Refining a nanobody against a putative pterin-4-alpha-carbinolamine dehydratase

The target is a small protein annotated as a putative pterin-4-alpha-carbinolamine dehydratase. Its binding site spans helices and loops, including the amino-terminal tail, and combines hydrophobic side chains with several charged ones.

Target sequence: MLPREPFKNIEEIKEELRSKGLRGWRITRGKVRSIVKRYRFKDFVEAVNFIERVKDIAEEMEHHPDICIFNYNNVKVSLTTHDAGGITQWDIELALRIEELYRSIKTSPKP

Starting nanobody sequence: DVQLVESGGGLVQPGGSLRLSCAASESISGWYLMAWYRQGPGEQRELVAVIFRGGDPIYADSVKGRFTISRDNAKNMVYLLMSNLRPEDTAVYYCNRNKNSPWGQGTQVTVSS

Structure prediction before any mutation:
């Protein structure tokens, strides 16, 4: 079986986030931990477009986040591996791809 | 559609080694992951190893320490180096980027005395 073992503790998760350069991600409290980040966009259209592109990444990786949009231009991304009961290497990789996407959006020329 | 061609399988004795190759019909440098799967007789296809775009691998417990997945973007190839092979490694091996993409014909690995 391919390992889906969660990180053992919060310190391992913190070190992984740090070593991968995943700044601004918060580790949730509770029995099943997640990593979360809140993104803010100019408007609802930009927020929805971001979610659409996250969908494409998630489908290719066959690993999906929890995503919500709120206050019209904010997107909250929450990552955990539900059937493993915690945060796994799959969540870290998805976070990396989402960060990559966000940086590309923020550095792209605007009409 | 992406086409994947697996090669490098064969008949080996227990303890032997093989290197499997996967040739892709398009550039793999942008793919978020590549994986090797295997399917033994009467079994479901199972993930064996994954390599992420950044080079980090994940292995099934049954092959950890014996198999190494790698990718060569310049040659458009993905590899699976198998060492210390066991009879239970006998299977048809497939590479793919995810289970929803078209499958190749695979390459047969048989480990027997």
């Amino acid at each position: 079986m391919l390992p889906r073992e969660p990180f053992k503790n919060i310190e391992e998760i913190k070190e992984e986030l740090r070593s991968k350069g995943l700044r601004g991600w918060r580790i949730t409290r509770g029995k099943v931990r997640s990593i979360v980040k809140r993104y803010r966009f100019k408007d609802f259209v930009e927020a929805v477009n971001f979610i659409e592109r996250v969908k494409d990444i998630a489908e290719e990786m066959e690993h999906h986040p929890d995503i919500c949009i709120f206050n019209y231009n904010n997107v909250k991304v929450s990552l955990t591996t539900h059937d493993a009961g915690g945060i796994t290497q799959w969540d870290i990789e998805l976070a990396l791809r989402i960060e990559e996407l966000y940086r590309s959006i923020k550095t792209s020329p605007k009409p | 559609d992406v086409q994947l061609v697996e090669s490098g399988g064969g008949l080996v004795q227990p303890g032997g080694s093989l290197r499997l190759s996967c040739a892709a019909s398009e550039s793999i440098s942008g793919w978020y992951l590549m994986a090797w799967y295997r399917q033994g007789p009467g079994e479901q296809r199972e993930l064996v190893a994954v390599i992420f775009r950044g080079g980090d691998p994940i292995y099934a417990d049954s092959v950890k320490g014996r198999f190494t997945i790698s990718r060569d973007n310049a040659k458009n190839m993905v590899y699976l180096l198998m060492s210390n092979l066991r009879p239970e490694d006998t299977a048809v091996y497939y590479c793919n980027r995810n289970k929803n993409s078209p499958w190749g014909q695979g390459t047969q690995v048989t480990v027997s005395s």

Residues are numbered sequentially along each chain, not by an antibody convention. Every structure and binding outcome described here comes from computation, and none from experiment.

In the starting design, the binder's Leu33, Leu47, Val50, Phe52 and Ile58 together cover a hydrophobic patch formed by the target's Leu2, Met61 and Trp90. The binder's Tyr32, in CDR1, lies against the helix bearing target Glu60, while CDR3 meets both that glutamate and target Glu62. Both chains have an arginine at position 97. Each round alters the incumbent, the best design so far, and is judged against it.

Round 1 makes Asp56→Thr + Tyr59→Pro in CDR2. Asp56 forms a salt bridge with target Lys20 but sits near the like charge of target Glu93, and Tyr59 grazes the target's Leu2 and Pro3. The variant ranks about the same and is not kept. Thr56 makes only faint contact with target Lys20, Gln89 and Glu93, Pro59 skims target Pro3, and binder Phe52 gains contact with target Met61. Losing an attraction and a repulsion together may roughly cancel out.

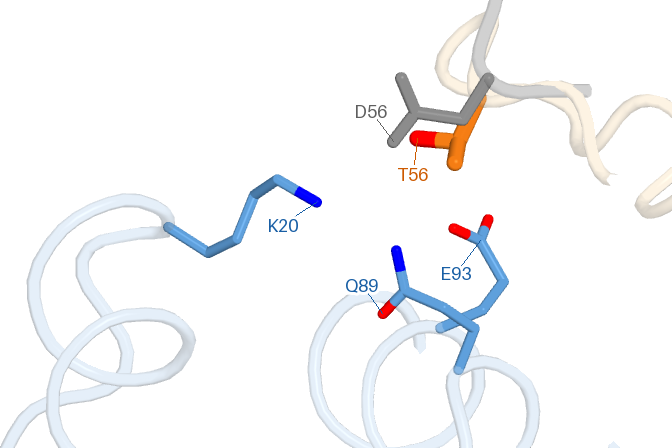
Asp56→Thr, with the old side chain in gray, the new one in orange, and target Lys20, Gln89 and Glu93 in blue. In every panel, a dashed line is a polar contact in that particular model; the text goes by what most predictions agree on, which may be fewer bonds.

Round 2 makes Lys99→Arg in CDR3, where the lysine rests against target Glu62 and hydrogen-bonds to it through the backbone. Predicted binding is far weaker. The variant cannot be placed reliably on the target, so no contacts explain the loss. Since the charge is conserved, the broader guanidinium group may be what fits poorly.

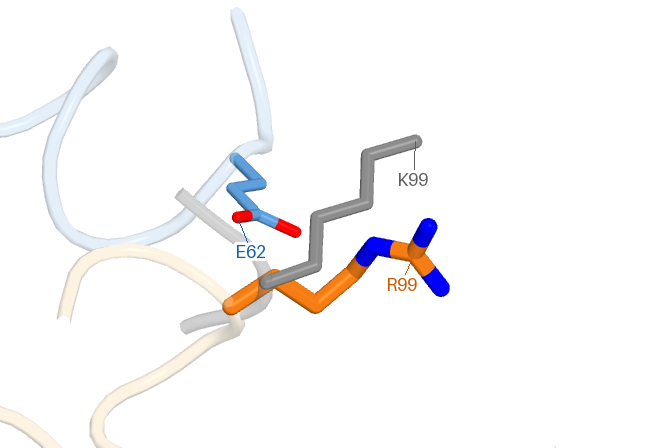
Lys99→Arg laid onto the incumbent's pose, beside target Glu62.

Round 3 combines Arg53→Leu + Asp56→Thr. Like Asp56, Arg53 of CDR2 has mixed surroundings, pairing with target Glu100 while lying close to the positive target Arg97. The variant ranks higher and becomes the incumbent. Leu53 brushes target Arg97, Thr56 settles against target Gln89, and binder Phe52 reaches target Met61, although binder Leu33 loses its packing with target Trp90. Relief of like-charge repulsion plausibly outweighs the lost salt bridges, but neither substitution is tested alone.

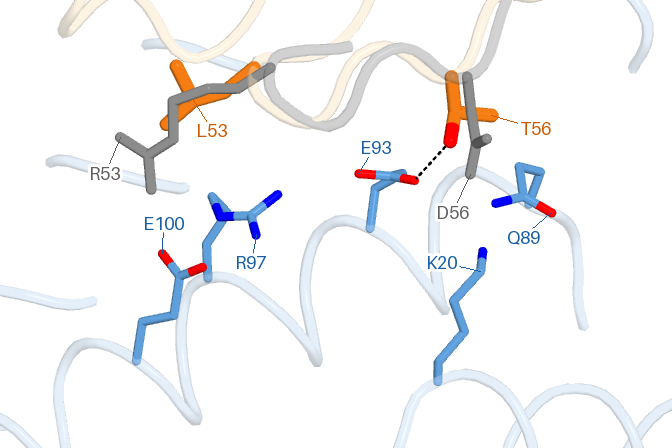
Arg53→Leu + Asp56→Thr, with target Lys20, Gln89, Glu93, Arg97 and Glu100.

Round 4 tries Leu53→Pro + Tyr59→Leu, replacing residues in light contact with target Arg97 and the target's tail, respectively. The pair is computed to be unfavorable. Pro53 packs against target Arg97 and Leu59 stays peripheral, but target Glu62 loses its packing with binder Asn98 and its backbone hydrogen bond from binder Lys99. A changed CDR2 shape may unsettle the more distant CDR3 contacts.

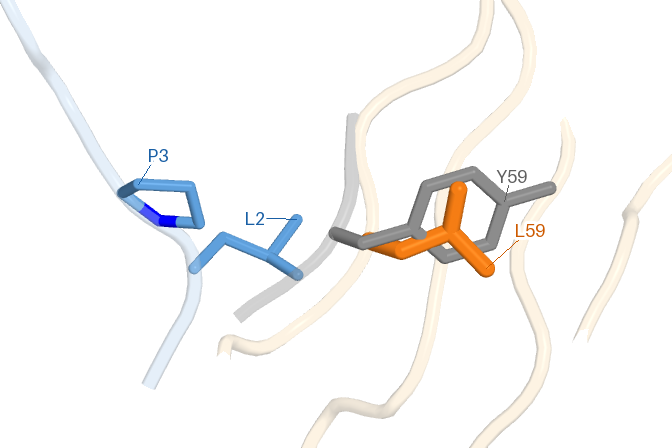
Tyr59→Leu, near target Leu2 and Pro3.

Round 5 makes Tyr59→Phe, removing the hydroxyl from a side chain that only skirts target Leu2 and Pro3. Predicted binding is essentially unchanged, and the incumbent stays. Phenylalanine makes the same marginal contacts, suggesting that the hydroxyl contributes little.

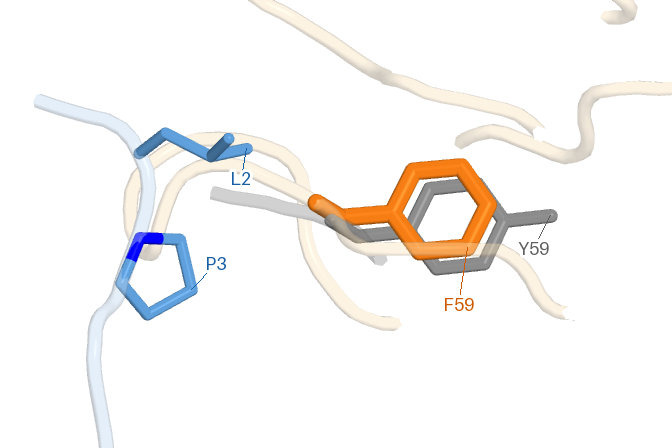
Tyr59→Phe, beside target Leu2 and Pro3.

Round 6 pairs Leu53→Trp + Arg97→Asn. Leu53 lightly touches the target's Arg97, while the binder's own Arg97, in CDR3, forms a salt bridge with target Glu60. The variant is much less likely to bind, by the model, and no dependable pose emerges. Removing the salt bridge is a plausible cause, though crowding by the large tryptophan could also be responsible.

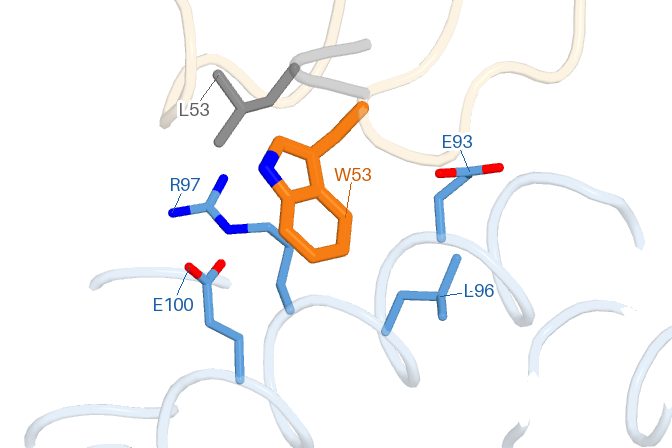
Leu53→Trp, with target Glu93, Leu96, Arg97 and Glu100.

Round 7 makes Tyr59→Ile, again at the fringe of target Leu2 and Pro3. It ranks about level with the incumbent, so tyrosine remains. Ile59 is just as loosely engaged, while binder Leu53 packs more closely with target Arg97. That aromatic and branched side chains serve equally suggests that position 59 carries little of the interface.

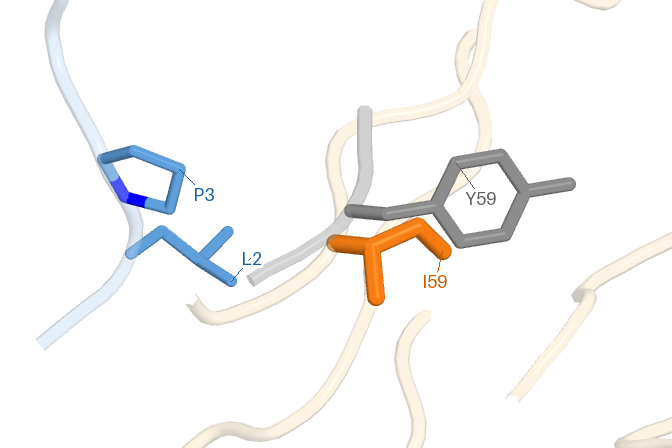
Tyr59→Ile, near target Leu2 and Pro3.

Round 8 introduces Trp31→Met + Ile58→Leu. Trp31 of CDR1 scarcely reaches target Glu60, whereas Ile58 of CDR2 lies against target Leu2, Pro3, Gln89 and Trp90. Predicted binding is stronger, and both substitutions are carried forward. Met31 remains marginal, and Leu58 keeps the isoleucine's partners except Leu2. Binder Leu33 regains target Trp90, and binder Leu53 closes on target Arg97. The hydrophobic surfaces may now fit together better, though the credit cannot be divided between the substitutions.

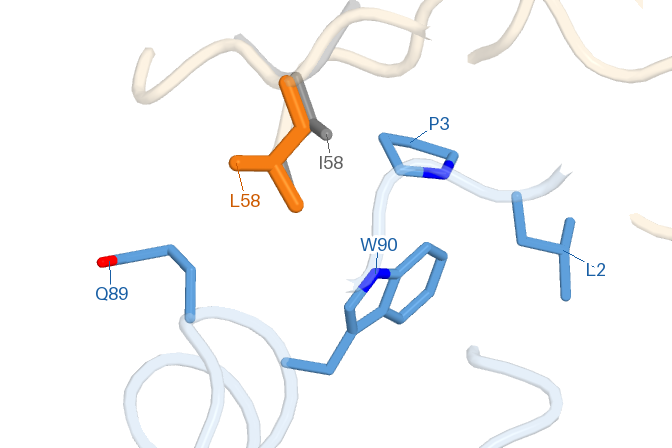
Ile58→Leu, among target Leu2, Pro3, Gln89 and Trp90.

Round 9 makes Phe52→His, changing a CDR2 ring that contacts target Met61, Trp90 and Glu93. The variant ranks far lower and has no trustworthy placement. Histidine is smaller and more polar, and probably a poor replacement against the nonpolar methionine and tryptophan.

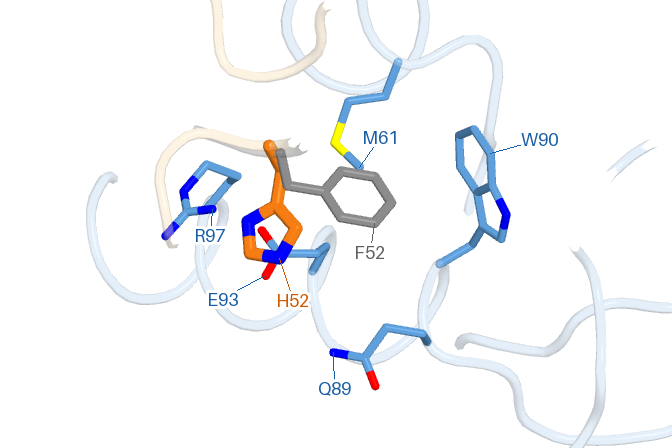
Phe52→His laid onto the incumbent's pose, with target Met61, Gln89, Trp90, Glu93 and Arg97.

Round 10 makes Met31→Arg, where methionine has only glancing contact with target Glu60. The substitution is computed to be unfavorable. Arg31 forms no salt bridge with that glutamate and instead grazes target Arg97, so the added positive charge may meet mild repulsion without earning anything in return.

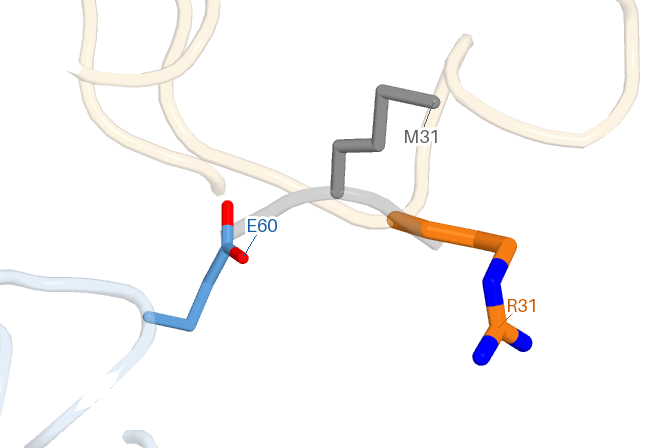
Met31→Arg, shown with target Glu60.

Round 11 makes Gly54→Ser in CDR2, where glycine lies just within reach of target Arg97. The variant is more likely to bind, by the model, and becomes the incumbent. Ser54 hydrogen-bonds to target Glu93. This lone substitution earns the credit, probably because its short side chain places a hydroxyl donor beside the carboxylate while adding little bulk.

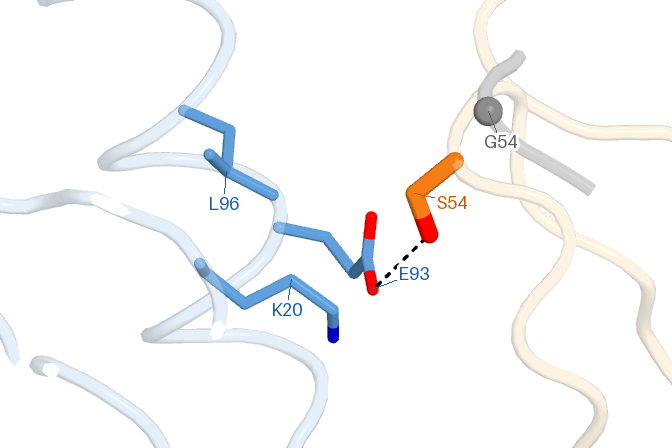
Gly54→Ser, with target Lys20, Glu93 and Leu96.

Round 12 combines Leu58→Phe + Tyr59→Pro. Leu58 sits against target Pro3, Gln89 and Trp90, and Tyr59 brushes that same proline. Predicted binding is much weaker. Phe58 keeps target Pro3 and Gln89 but loses Trp90, Pro59 has no lasting contact, and binder Asn98 loses its hydrogen bond to the backbone of target Glu60. Pro59 is tolerated in the pair of round 1, which casts suspicion on the rigid phenyl ring without isolating it.

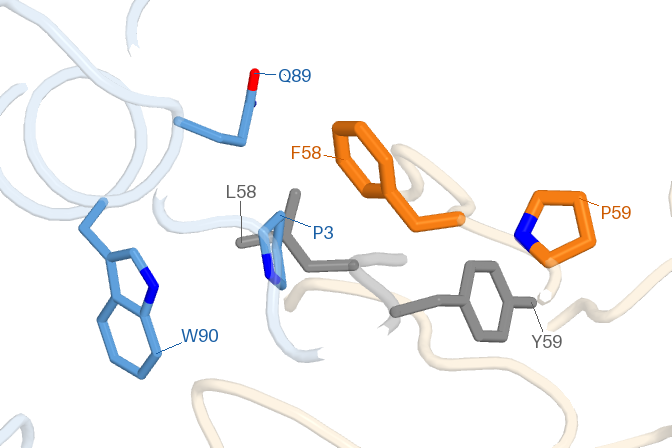
Leu58→Phe + Tyr59→Pro, with target Pro3, Gln89 and Trp90.

Round 13 makes Tyr32→Arg, replacing a ring that rests on target Ile57, Glu60, Met61 and Arg97. The variant ranks much lower. Arg32 retains all those partners and adds a salt bridge and a backbone hydrogen bond to Glu60, so the contacts do not explain the result. One possibility is that a positive charge is costly beside target Met61 and Arg97.

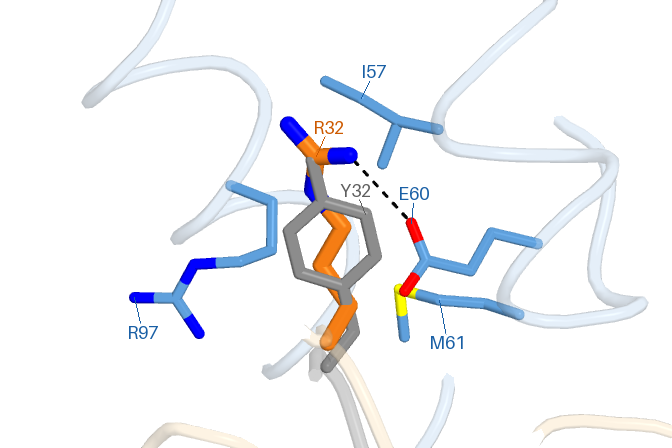
Tyr32→Arg, with target Ile57, Glu60, Met61 and Arg97.

Round 14 tries Tyr32→Trp + Leu58→Phe, altering both that tyrosine and the leucine lying on target Pro3, Gln89 and Trp90. The pair is computed to be strongly unfavorable. The pose shifts, leaving Trp32 against target Met61 and Trp90, while Phe58 again lacks the Trp90 contact. Binder Val50, Phe52 and Leu53 lose their packing with target Trp90, Met61 and Arg97, respectively. Extra bulk at either position may push the binder out of register.

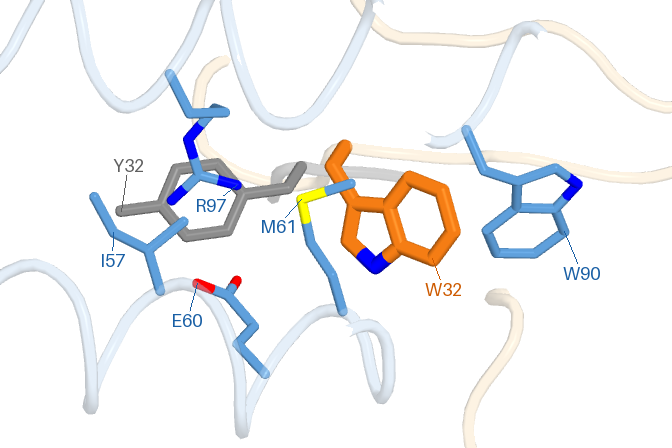
Tyr32→Trp, with target Ile57, Glu60, Met61, Trp90 and Arg97.

Round 15 makes Ser54→Gln, exchanging the hydrogen-bond partner of target Glu93 for a longer polar residue. Predicted binding is weaker. Gln54 loses the bond and merely skims target Arg97. Glutamine can also donate hydrogen bonds, but its length probably carries the donor past the carboxylate.

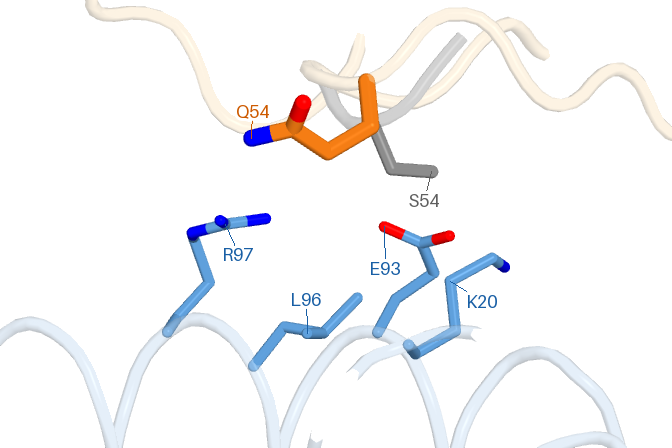
Ser54→Gln, with target Lys20, Glu93, Leu96 and Arg97.

Round 16 makes Val50→Trp in CDR2, where valine contacts target Trp90. The variant is less likely to bind, by the model. Trp50 reaches both target Leu2 and Trp90, but binder Phe52 loses target Met61, and binder Asn98 no longer packs against target Glu62. The large ring seems to gain local contact by propping other parts of the interface apart.

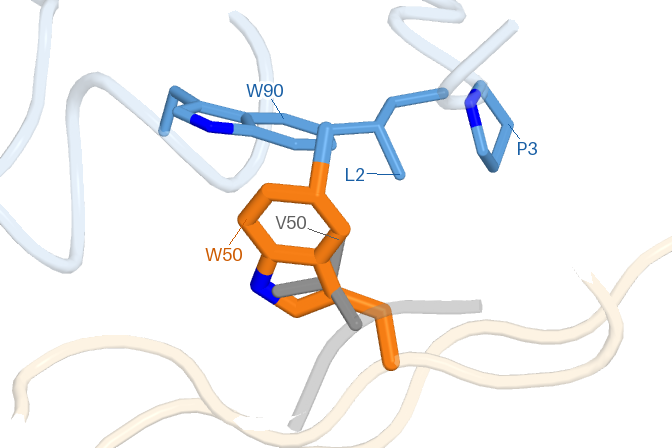
Val50→Trp, beside target Leu2, Pro3 and Trp90.

Round 17 makes Tyr32→Pro, at the position facing target Ile57, Glu60, Met61 and Arg97. The variant ranks higher and takes over as incumbent. Pro32 gives up Ile57 but keeps the other partners, and binder Asn98 gains a hydrogen bond to target Glu60. Compact and uncharged, proline may stiffen CDR1 and allow closer seating, without the charge of arginine or the bulk of tryptophan.

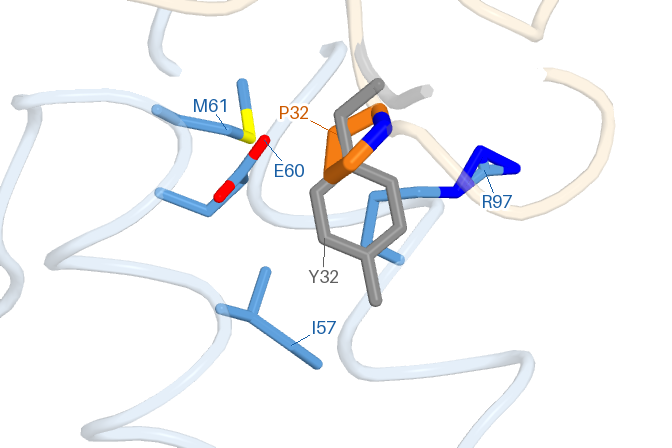
Tyr32→Pro, with target Ile57, Glu60, Met61 and Arg97.

Round 18 combines Ser54→Asp + Leu58→Met. Ser54 hydrogen-bonds to target Glu93, and Leu58 now rests on target Gln89 and Trp90. Predicted binding is far weaker, and the model finds no convincing arrangement of the complex. Aspartate would put a negative charge where Glu93 has had a donor, a likely penalty, although the flexible methionine may contribute.

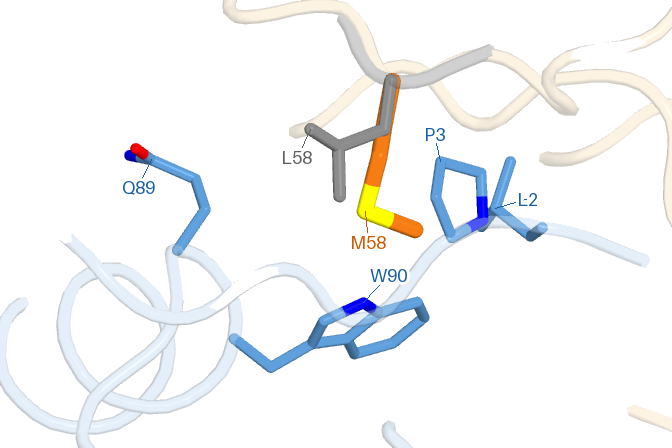
Leu58→Met laid onto the incumbent's pose, with target Leu2, Pro3, Gln89 and Trp90.

The best design overall is that of round 17, which carries Trp31→Met + Tyr32→Pro + Arg53→Leu + Gly54→Ser + Asp56→Thr + Ile58→Leu. It ranks far higher than the starting nanobody, and its interface is predicted with confidence.

Final sequence: DVQLVESGGGLVQPGGSLRLSCAASESISGMPLMAWYRQGPGEQRELVAVIFLSGTPLYADSVKGRFTISRDNAKNMVYLLMSNLRPEDTAVYYCNRNKNSPWGQGTQVTVSS

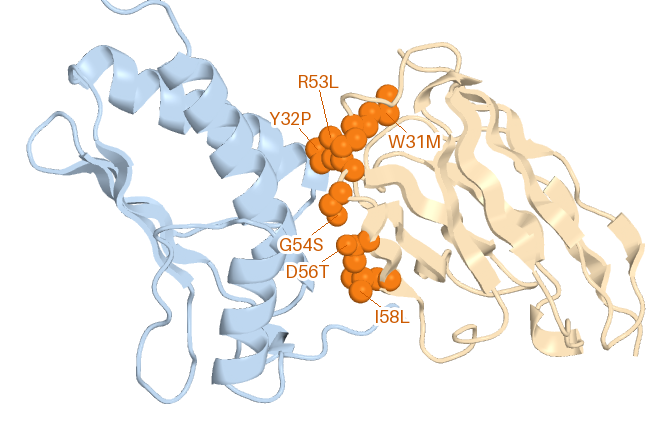
The whole final complex, with the target in pale blue, the binder in pale orange, and side chains that differ from the start as orange spheres.

Against this target, the predictions favor closely fitted hydrophobic cover for Leu2, Met61 and Trp90, supplied by the binder's Leu33, Leu47, Val50, Phe52 and Leu58, with a compact proline at binder position 32. Along the target's charged edge they favor neutral binder residues: Leu53 against target Arg97, Ser54 donating a hydrogen bond to target Glu93, and Thr56, which in the final model hydrogen-bonds to target Lys20 and Glu93. They also favor keeping the binder's Arg97, Asn98 and Lys99 as positive and polar partners for target Glu60 and Glu62. Binder position 59 is peripheral and accepts phenylalanine or isoleucine.

The predictions argue against arginine at binder positions 31, 32 and 99, tryptophan at 50, histidine at 52 and glutamine at 54. Phenylalanine at 58, aspartate at 54, tryptophan at 32 or 53 and loss of the binder's Arg97 are also suspect, though seen only in pairs. Overall, the model prefers side chains that preserve the fit of the whole interface to those that add bulk or charge at one spot.